Engineer: The target is a STAS/SEC14 domain-containing protein from Flavobacteriaceae, or possibly one domain of it: MSNFLEQYSCKARHNFEFGIVRFYEDFLITELKEGACFNINDAYKISKLIPDYFQDRPFGYISNRINSYAVTPTDYLKIKEVFPTINSLAAVIHSSMQKSVIEIENSFLENQILDFDNLEDAIKWTKLKLKEKNN

The starting design is a 94-residue minibinder: NKKLKKKSFTDQEVKQFAKAIDQAIELLDDYPELIAKMVEIIIKPIEEAENPSKLQIEISIKQIKALLKLAKKTGNKKAEKLAKKALKILEKLQ

Predicted complex (target, then binder):
Amino acid sequence: MSNFLEQYSCKARHNFEFGIVRFYEDFLITELKEGACFNINDAYKISKLIPDYFQDRPFGYISNRINSYAVTPTDYLKIKEVFPTINSLAAVIHSSMQKSVIEIENSFLENQILDFDNLEDAIKWTKLKLKEKNN
Amino acid sequence: NKKLKKKSFTDQEVKQFAKAIDQAIELLDDYPELIAKMVEIIIKPIEEAENPSKLQIEISIKQIKALLKLAKKTGNKKAEKLAKKALKILEKLQ
């Protein structure tokens, strides 16, 4: 359990077949299950919840990669279609192989994913990017 | 000049990486400019590993062969040259 998360109010925790998604005031954190194959249909299940928590406001997306899983590359190409109000995309990595996976994903996303070694830095960056958008 | 090589990768990490590459290959008909980059991404962890696993080497050979075929199909000469070079590296490690 991370003590720094206690300073943020978790609005909801959704347990999907592919993993857990936690909603905060203006960002969400995903933690997918070991061996999950995350595809665009799974992404749309998250997207259906965005209006309930963020309405039409910009929000941060943080992928906390605590497990080994795969993302379908066609989902990289459709990120703005699935999440029209996404403001930032962060990944927290826990191994050097995960950095190589991020490099593959960024090849299709024009380097839009910024990777971090820990969740605190990812949240800090995400909040900074939201502040820049909101003035 | 002395550089420490990275730790060995687990079978699960190798399989995760392999699946990401296989999925990317499915898109490369439409993104032939990325074939060379995928070759480099595959070979980099093998060159950095102290003792790359037999599983990783075998999977990488299969994937580089697929990328070579795509490079030829799409006329990507840079990617074709890089894929051939990567196969030489991998075959020496078998």

How does it sit?

Analyst: The structures and binding effects here are all computed, so they are presumably sensible estimates, but none is measured. The binder's first helix runs along the target's loops around Glu34 and Ser68 and its helix from Met97 to Phe108. The binder's second helix also meets that helix, from Glu103 to Phe108.

Engineer: The first candidate puts phenylalanine in place of Glu13, a first-helix residue that hydrogen-bonds to target Ser95 and touches Met97. What happens?

Analyst: It is predicted to bind far more weakly, with no reliable placement on the target. Phenylalanine cannot make that hydrogen bond, and its bulk may fit poorly.

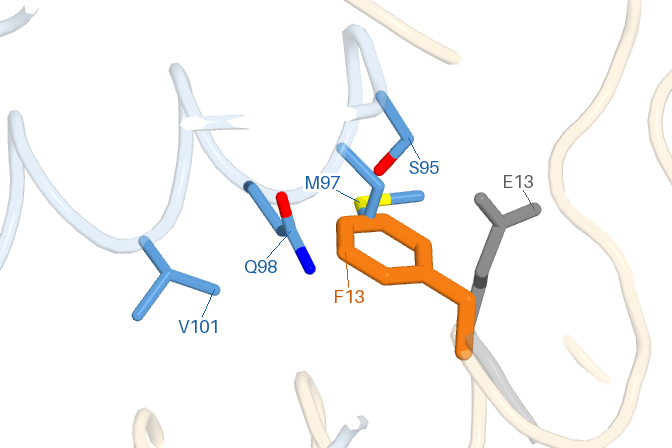
Phenylalanine (orange) in place of Glu13 (gray), overlaid on the earlier pose near target Ser95 and Met97 (blue). Throughout, dashed lines are the polar contacts of just the one model drawn; the text goes by what most predictions agree on, which may be fewer bonds.

Engineer: What about serine in place of both Phe17 and Lys44? Phe17, on the first helix, lies against target Met97, Ser100 and Ile104; Lys44, on the second, grazes target Glu103.

Analyst: Predicted binding is much weaker, and no dependable pose emerges. Removing a ring from a largely hydrophobic patch is a plausible cause, though either edit could contribute.

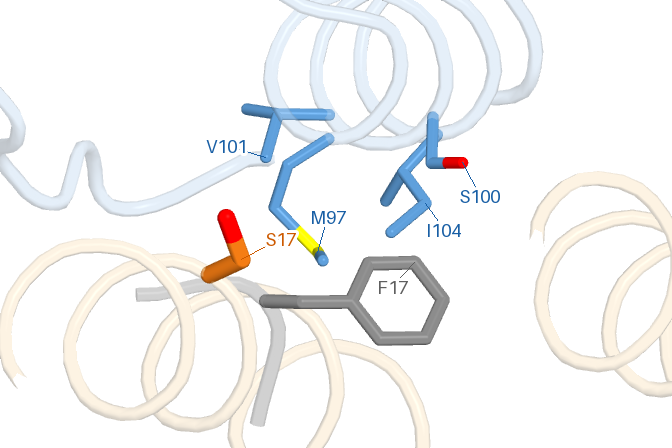
Serine in place of Phe17, near target Met97, Ser100 and Ile104.

Engineer: And phenylalanine in place of Leu4, with methionine in place of Gln16? Leu4, in a loop, has no lasting contact. First-helix Gln16 touches target Ser68, Tyr69 and Val101, hydrogen-bonding to Tyr69's backbone.

Analyst: This candidate is predicted to bind more tightly and becomes the running best. Met16 lies along target Gly35, Ser68, Tyr69 and Ala70, while binder Leu27 loses target Thr74. Flexible nonpolar packing may outweigh the lost bond. Phe4 makes no stable contact, but its share is unknown.

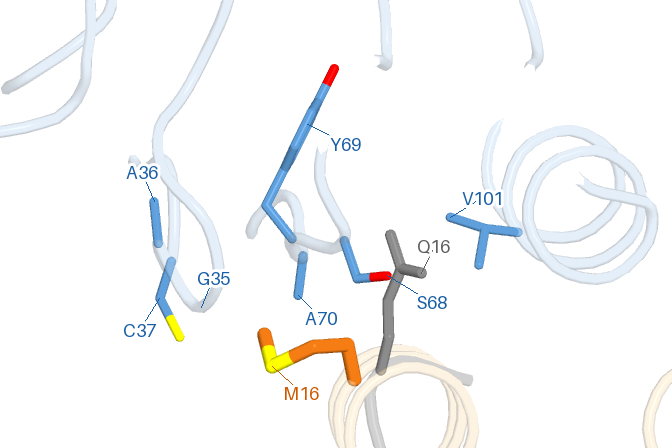
Methionine in place of Gln16, near target Gly35, Ser68, Tyr69 and Ala70.

Engineer: Next is glutamate in place of Lys7, a loop residue touching target Ser96.

Analyst: Predicted binding is essentially unchanged, so the edit is dropped. The contact disappears, which suggests it matters little.

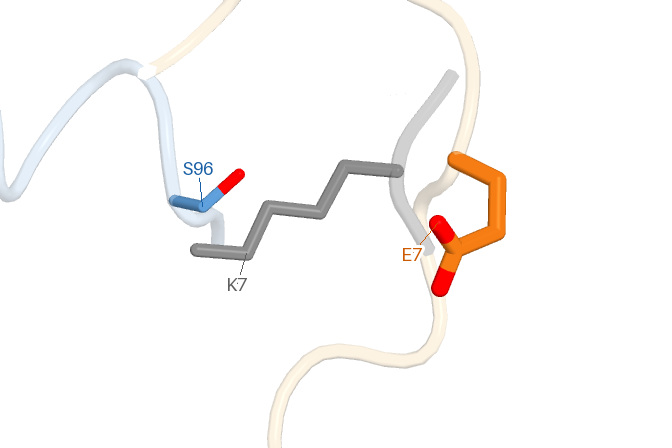
Glutamate in place of Lys7, near target Ser96.

Engineer: How about leucine in place of Phe17 and histidine in place of Lys44? In the running best, Phe17 covers target Met97, Ser100, Val101 and Ile104, and Lys44 forms a salt bridge with target Glu103.

Analyst: The pair is predicted to bind more weakly. Leu17 reaches only Met97 and Ser100, the salt bridge goes, and binder Glu13 loses its bond to target Ser95. Both reduced coverage and lost polar contacts could matter.

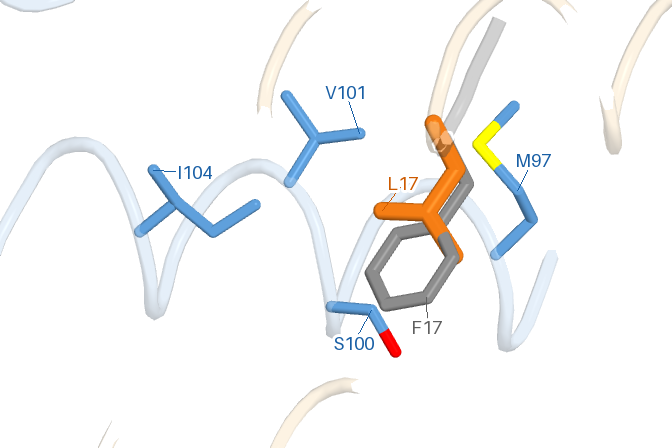
Leucine in place of Phe17, near target Met97, Ser100, Val101 and Ile104.

Engineer: Then comes asparagine in place of Glu13, the partner of target Ser95, with lysine in place of third-helix Gln56, which brushes target Met97.

Analyst: Weaker binding is predicted. Asn13 keeps its contact with target Met97 but bonds to Ser68 instead. Lys56 settles against Met97, and binder Ser8 bonds to target Ser96. Asparagine may be too short to reach Ser95, and the gains apparently don't compensate.

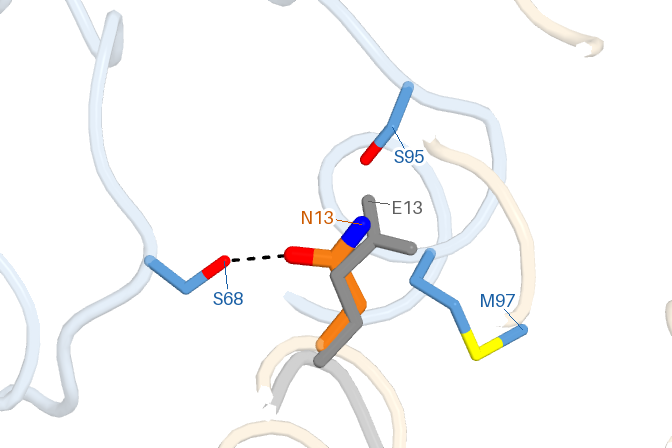
Asparagine in place of Glu13, near target Ser68, Ser95 and Met97.

Engineer: What of arginine in place of Met16 and tyrosine in place of Phe17? The old residues cover the target's loops and its Met97-to-Ile104 patch, respectively.

Analyst: This one is predicted to bind far more weakly. Arg16 gains a salt bridge to target Glu34 and a hydrogen bond to Ser68, but Tyr17 leaves target Ser100 and Ile104, and binder Gln12 and Glu13 lose contacts. The new polar groups may draw the helix away from better packing.

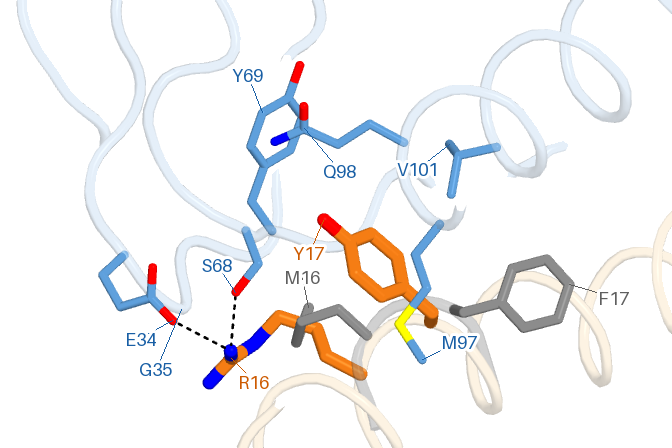
Arginine in place of Met16 and tyrosine in place of Phe17, near target Glu34, Ser68 and Met97.

Engineer: Consider phenylalanine in place of Tyr31 and serine in place of Met38. Tyr31, in a loop, rests on target Leu77 and Phe108; second-helix Met38 skims target Ile104, Ser107 and Phe108.

Analyst: Modelled binding weakens sharply. Phe31 keeps both partners, while Ser38 has none. So small a contact change hardly explains it; perhaps methionine supports the binder's own helix packing.

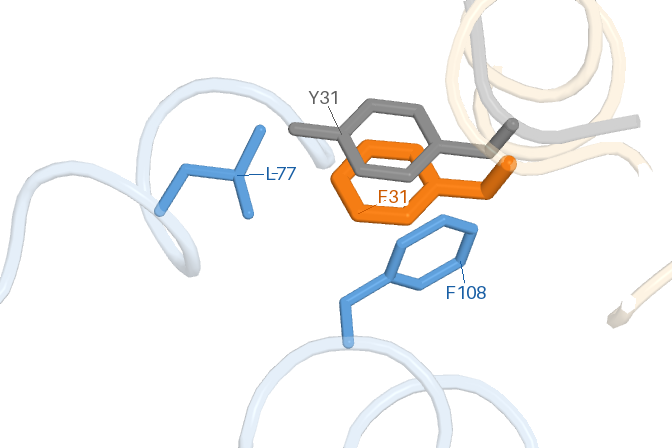
Phenylalanine in place of Tyr31, near target Leu77 and Phe108.

Engineer: And serine in place of Thr10, a loop residue without regular contacts, plus glutamate in place of first-helix Gln23, which touches target Pro73?

Analyst: It is predicted to bind more weakly. Glu23 touches target Thr72 as well as Pro73, but binder Met16 loses target Ala70, and binder Tyr31 loses target Leu77. A charge may be unwelcome against this uncharged stretch.

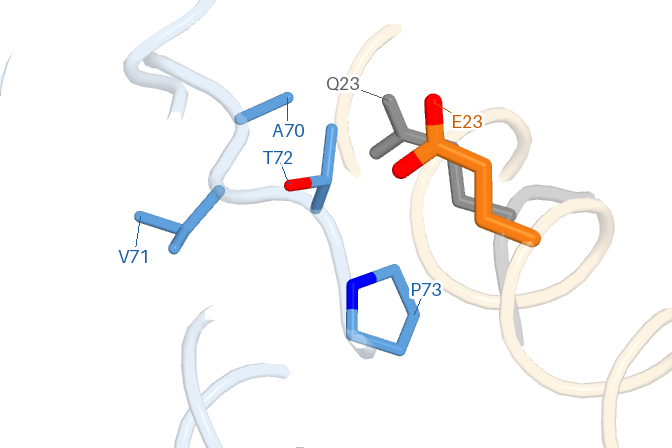
Glutamate in place of Gln23, near target Thr72 and Pro73.

Engineer: Next is glutamine in place of Met16, which spans target Gly35 and Ser68 to Ala70, with leucine in place of Lys44, the partner of target Glu103.

Analyst: The prediction is for weaker binding. Gln16 regains its bond to target Tyr69's backbone but covers less of the loops, the salt bridge vanishes, and binder Gln12 leaves target Glu34. Either edit could be responsible.

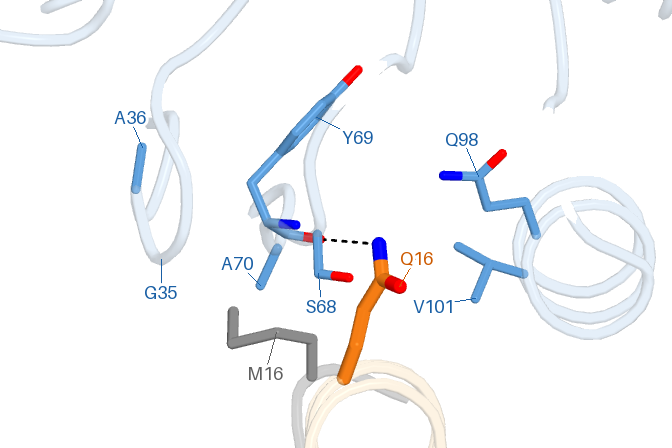
Glutamine in place of Met16, near target Ser68, Tyr69 and Val101.

Engineer: What about isoleucine in place of Gln12, on the first helix against target Glu34?

Analyst: That is predicted to bind more tightly, making it the running best. Ile12 still meets Glu34; binder Gln23 gains target Thr72, and binder Tyr31 loses target Leu77. A stiffer nonpolar side chain may sit better against the glutamate's carbon stem.

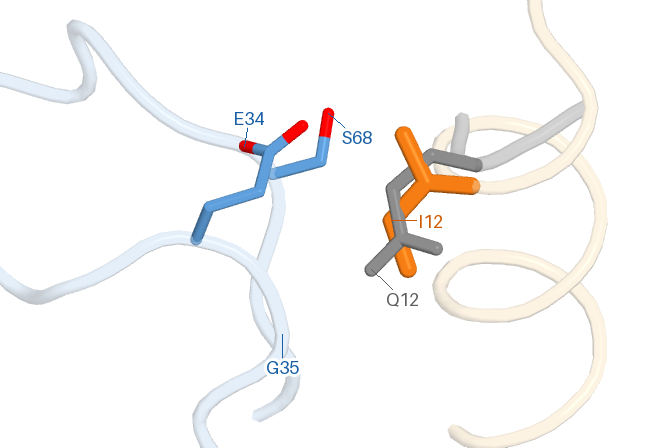
Isoleucine in place of Gln12, near target Glu34, Gly35 and Ser68.

Engineer: Now aspartate in place of Phe9, a loop residue on target Met97, and isoleucine in place of Phe17, which covers the target's Met97-to-Ile104 patch.

Analyst: Much weaker binding is predicted, without a trustworthy pose. Losing both rings around Met97 probably strips away important hydrophobic packing.

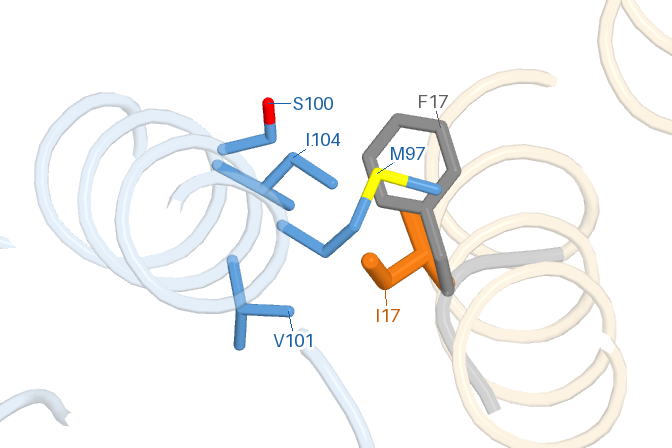
Isoleucine in place of Phe17, near target Met97, Val101 and Ile104.

Engineer: And glutamate in place of Leu27, with alanine in place of Pro45? First-helix Leu27 touches target Pro73, Leu77 and Phe108; second-helix Pro45 touches target Met97.

Analyst: The candidate is predicted to bind more tightly, and both edits join the running best. Glu27 rests on target Thr74, while Ala45 only brushes target Met97 and Ser100. The contacts don't explain the gain, though removing a proline may steady the helix.

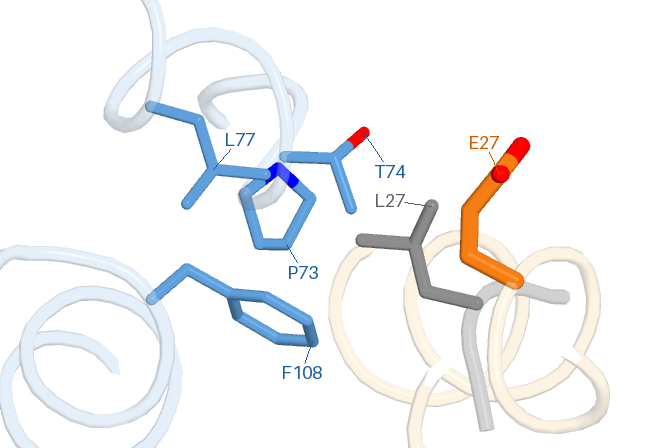
Glutamate in place of Leu27, near target Pro73, Thr74, Leu77 and Phe108.

Engineer: How does glutamate in place of Gln23 fare alongside leucine in place of Met38? Gln23 now hydrogen-bonds to target Thr72 and touches Pro73; Met38 grazes target Ile104 and Ser107.

Analyst: Predicted binding is far weaker. Glu23 keeps the bond but loses the packing, Leu38 has no persistent contact, and binder Glu13 loses its bond to target Ser95. The added charge or altered internal packing could be at fault.

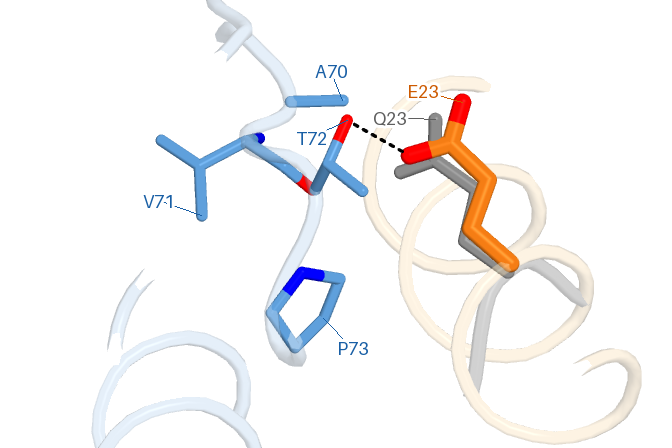
Glutamate in place of Gln23, near target Val71, Thr72 and Pro73.

Engineer: What about asparagine in place of Glu13 by itself? Glu13 still bonds to target Ser95 and touches Met97.

Analyst: It is predicted to bind far more weakly. Asn13 only skims target Ser68 and Met97, and the binder shifts. Its Phe17 loses target Met97 and Ser100, and its Glu27 nears the like-charged target Asp75. New contacts appear elsewhere, but this lone edit suggests Glu13 holds the binder in register.

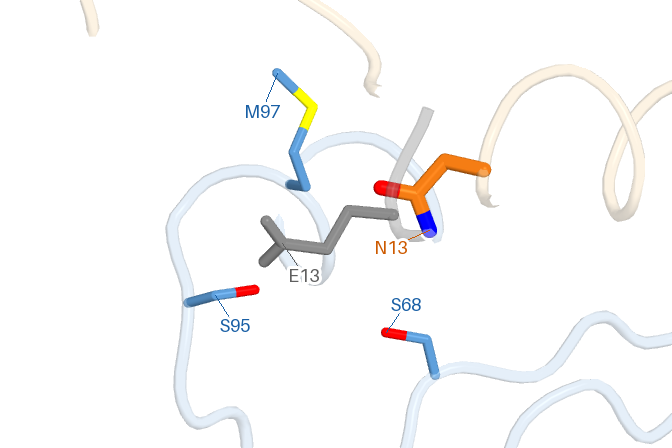
Asparagine in place of Glu13, near target Ser68, Ser95 and Met97.

Engineer: Next is threonine in place of first-helix Ala20, which touches target Ile104, with phenylalanine in place of Tyr31, currently on target Leu77 and Phe108.

Analyst: It is predicted to bind about as tightly, so the running best stands. Thr20 adds a bond to target Val71's backbone and contact with Pro73, while Phe31 keeps its partners. Packing lost by binder Gln23 and Ala24 may offset the gains.

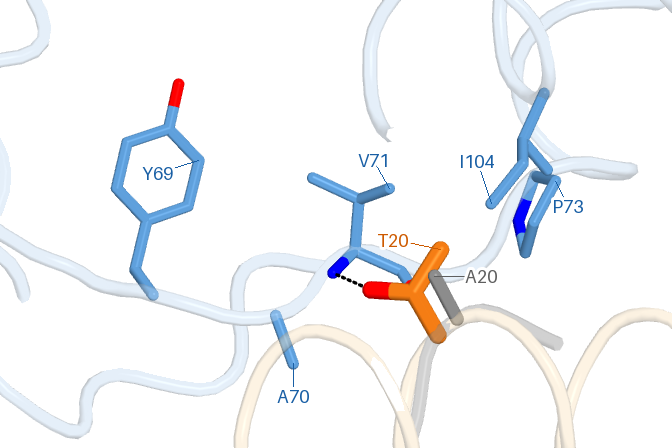
Threonine in place of Ala20, near target Val71, Pro73 and Ile104.

Engineer: And glutamine in place of Phe17, on the target's hydrophobic patch, with leucine in place of second-helix Ile41, against target Glu103 and Ile104?

Analyst: Binding is expected to be much weaker. The pose moves: Gln17 merely grazes target Ala70 and Val101, Leu41 meets target Pro73, Ile104 and Phe108, and binder Glu13 trades target Ser95 for Ser68. A polar side chain probably cannot anchor the patch, though Leu41 may contribute.

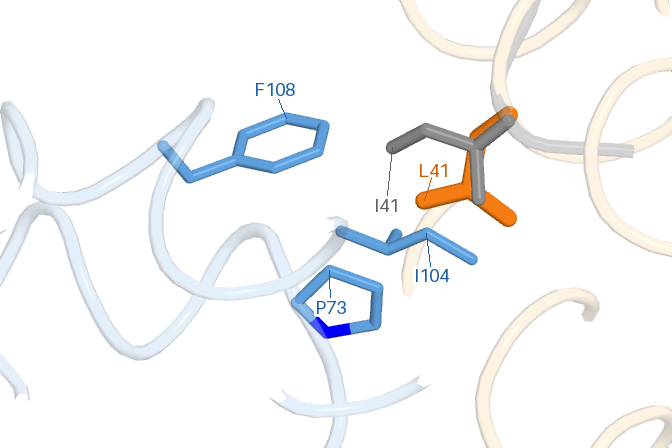
Leucine in place of Ile41, with the old binder overlaid on the new pose, near target Pro73, Ile104 and Phe108.

Engineer: What of alanine in place of Ile12, on target Glu34, and histidine in place of Gln23, on target Thr72 and Pro73?

Analyst: That pair is predicted to bind far more weakly. Ala12 scarcely reaches Glu34, while His23 keeps its neighbors but bonds to target Val71's backbone. Binder Met16 swings from target Gly35 toward Met97, Gln98 and Val101, so the hold on the loop may loosen.

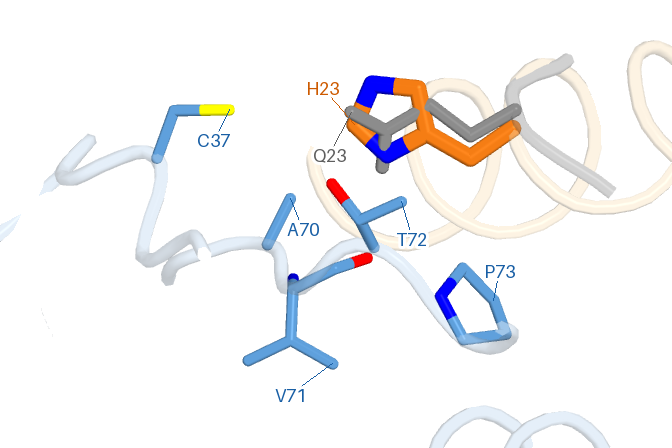
Histidine in place of Gln23, near target Val71, Thr72 and Pro73.

Engineer: And arginine in place of both Leu34 and Gln56? Second-helix Leu34 lies against target Ser107 and Phe108; Gln56 brushes target Met97.

Analyst: Predicted binding weakens. Arg34 bonds to Ser107's backbone and still touches Phe108, while Arg56 remains marginal. Although the binder gains some packing elsewhere, a charged group may suit the spot beside Phe108 less than leucine does.

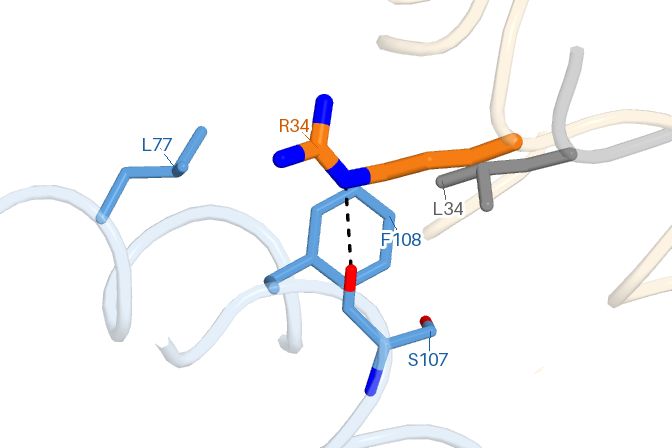
Arginine in place of Leu34, near target Leu77, Ser107 and Phe108.

Engineer: Which design is best overall?

Analyst: The one carrying Phe4, Ile12, Met16, Glu27 and Ala45. It has a confidently modelled interface and is predicted to bind far more tightly than the start: NKKFKKKSFTDIEVKMFAKAIDQAIEELDDYPELIAKMVEIIIKAIEEAENPSKLQIEISIKQIKALLKLAKKTGNKKAEKLAKKALKILEKLQ

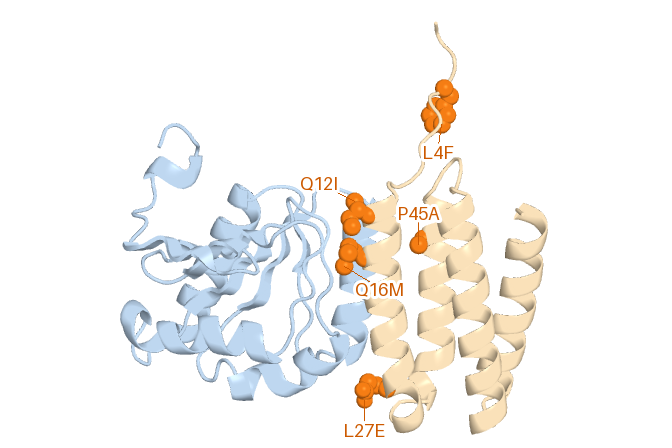
The final complex, with the target pale blue, the binder pale orange and the changed side chains as orange spheres.

Engineer: So what does this target want from a binder?

Analyst: The predictions favor binder Glu13 reaching target Ser95, and a branched nonpolar residue, Ile12, against target Glu34; single edits support both. Paired edits point to binder Phe17 across target Met97, Ser100, Val101 and Ile104, flexible Met16 along the target's loops, and neutral Gln23 at target Thr72 and Pro73. On the binder's second helix, they favor keeping hydrophobic Leu34, Met38 and Ile41, with Lys44 opposite target Glu103. Binder Glu27 and Ala45 are supported only as a pair.

The predictions argue against replacing binder Glu13 or Phe17, and against trading nonpolar packing for extra polar bonds. A new hydrogen bond or salt bridge seems worth little when those two anchors slip.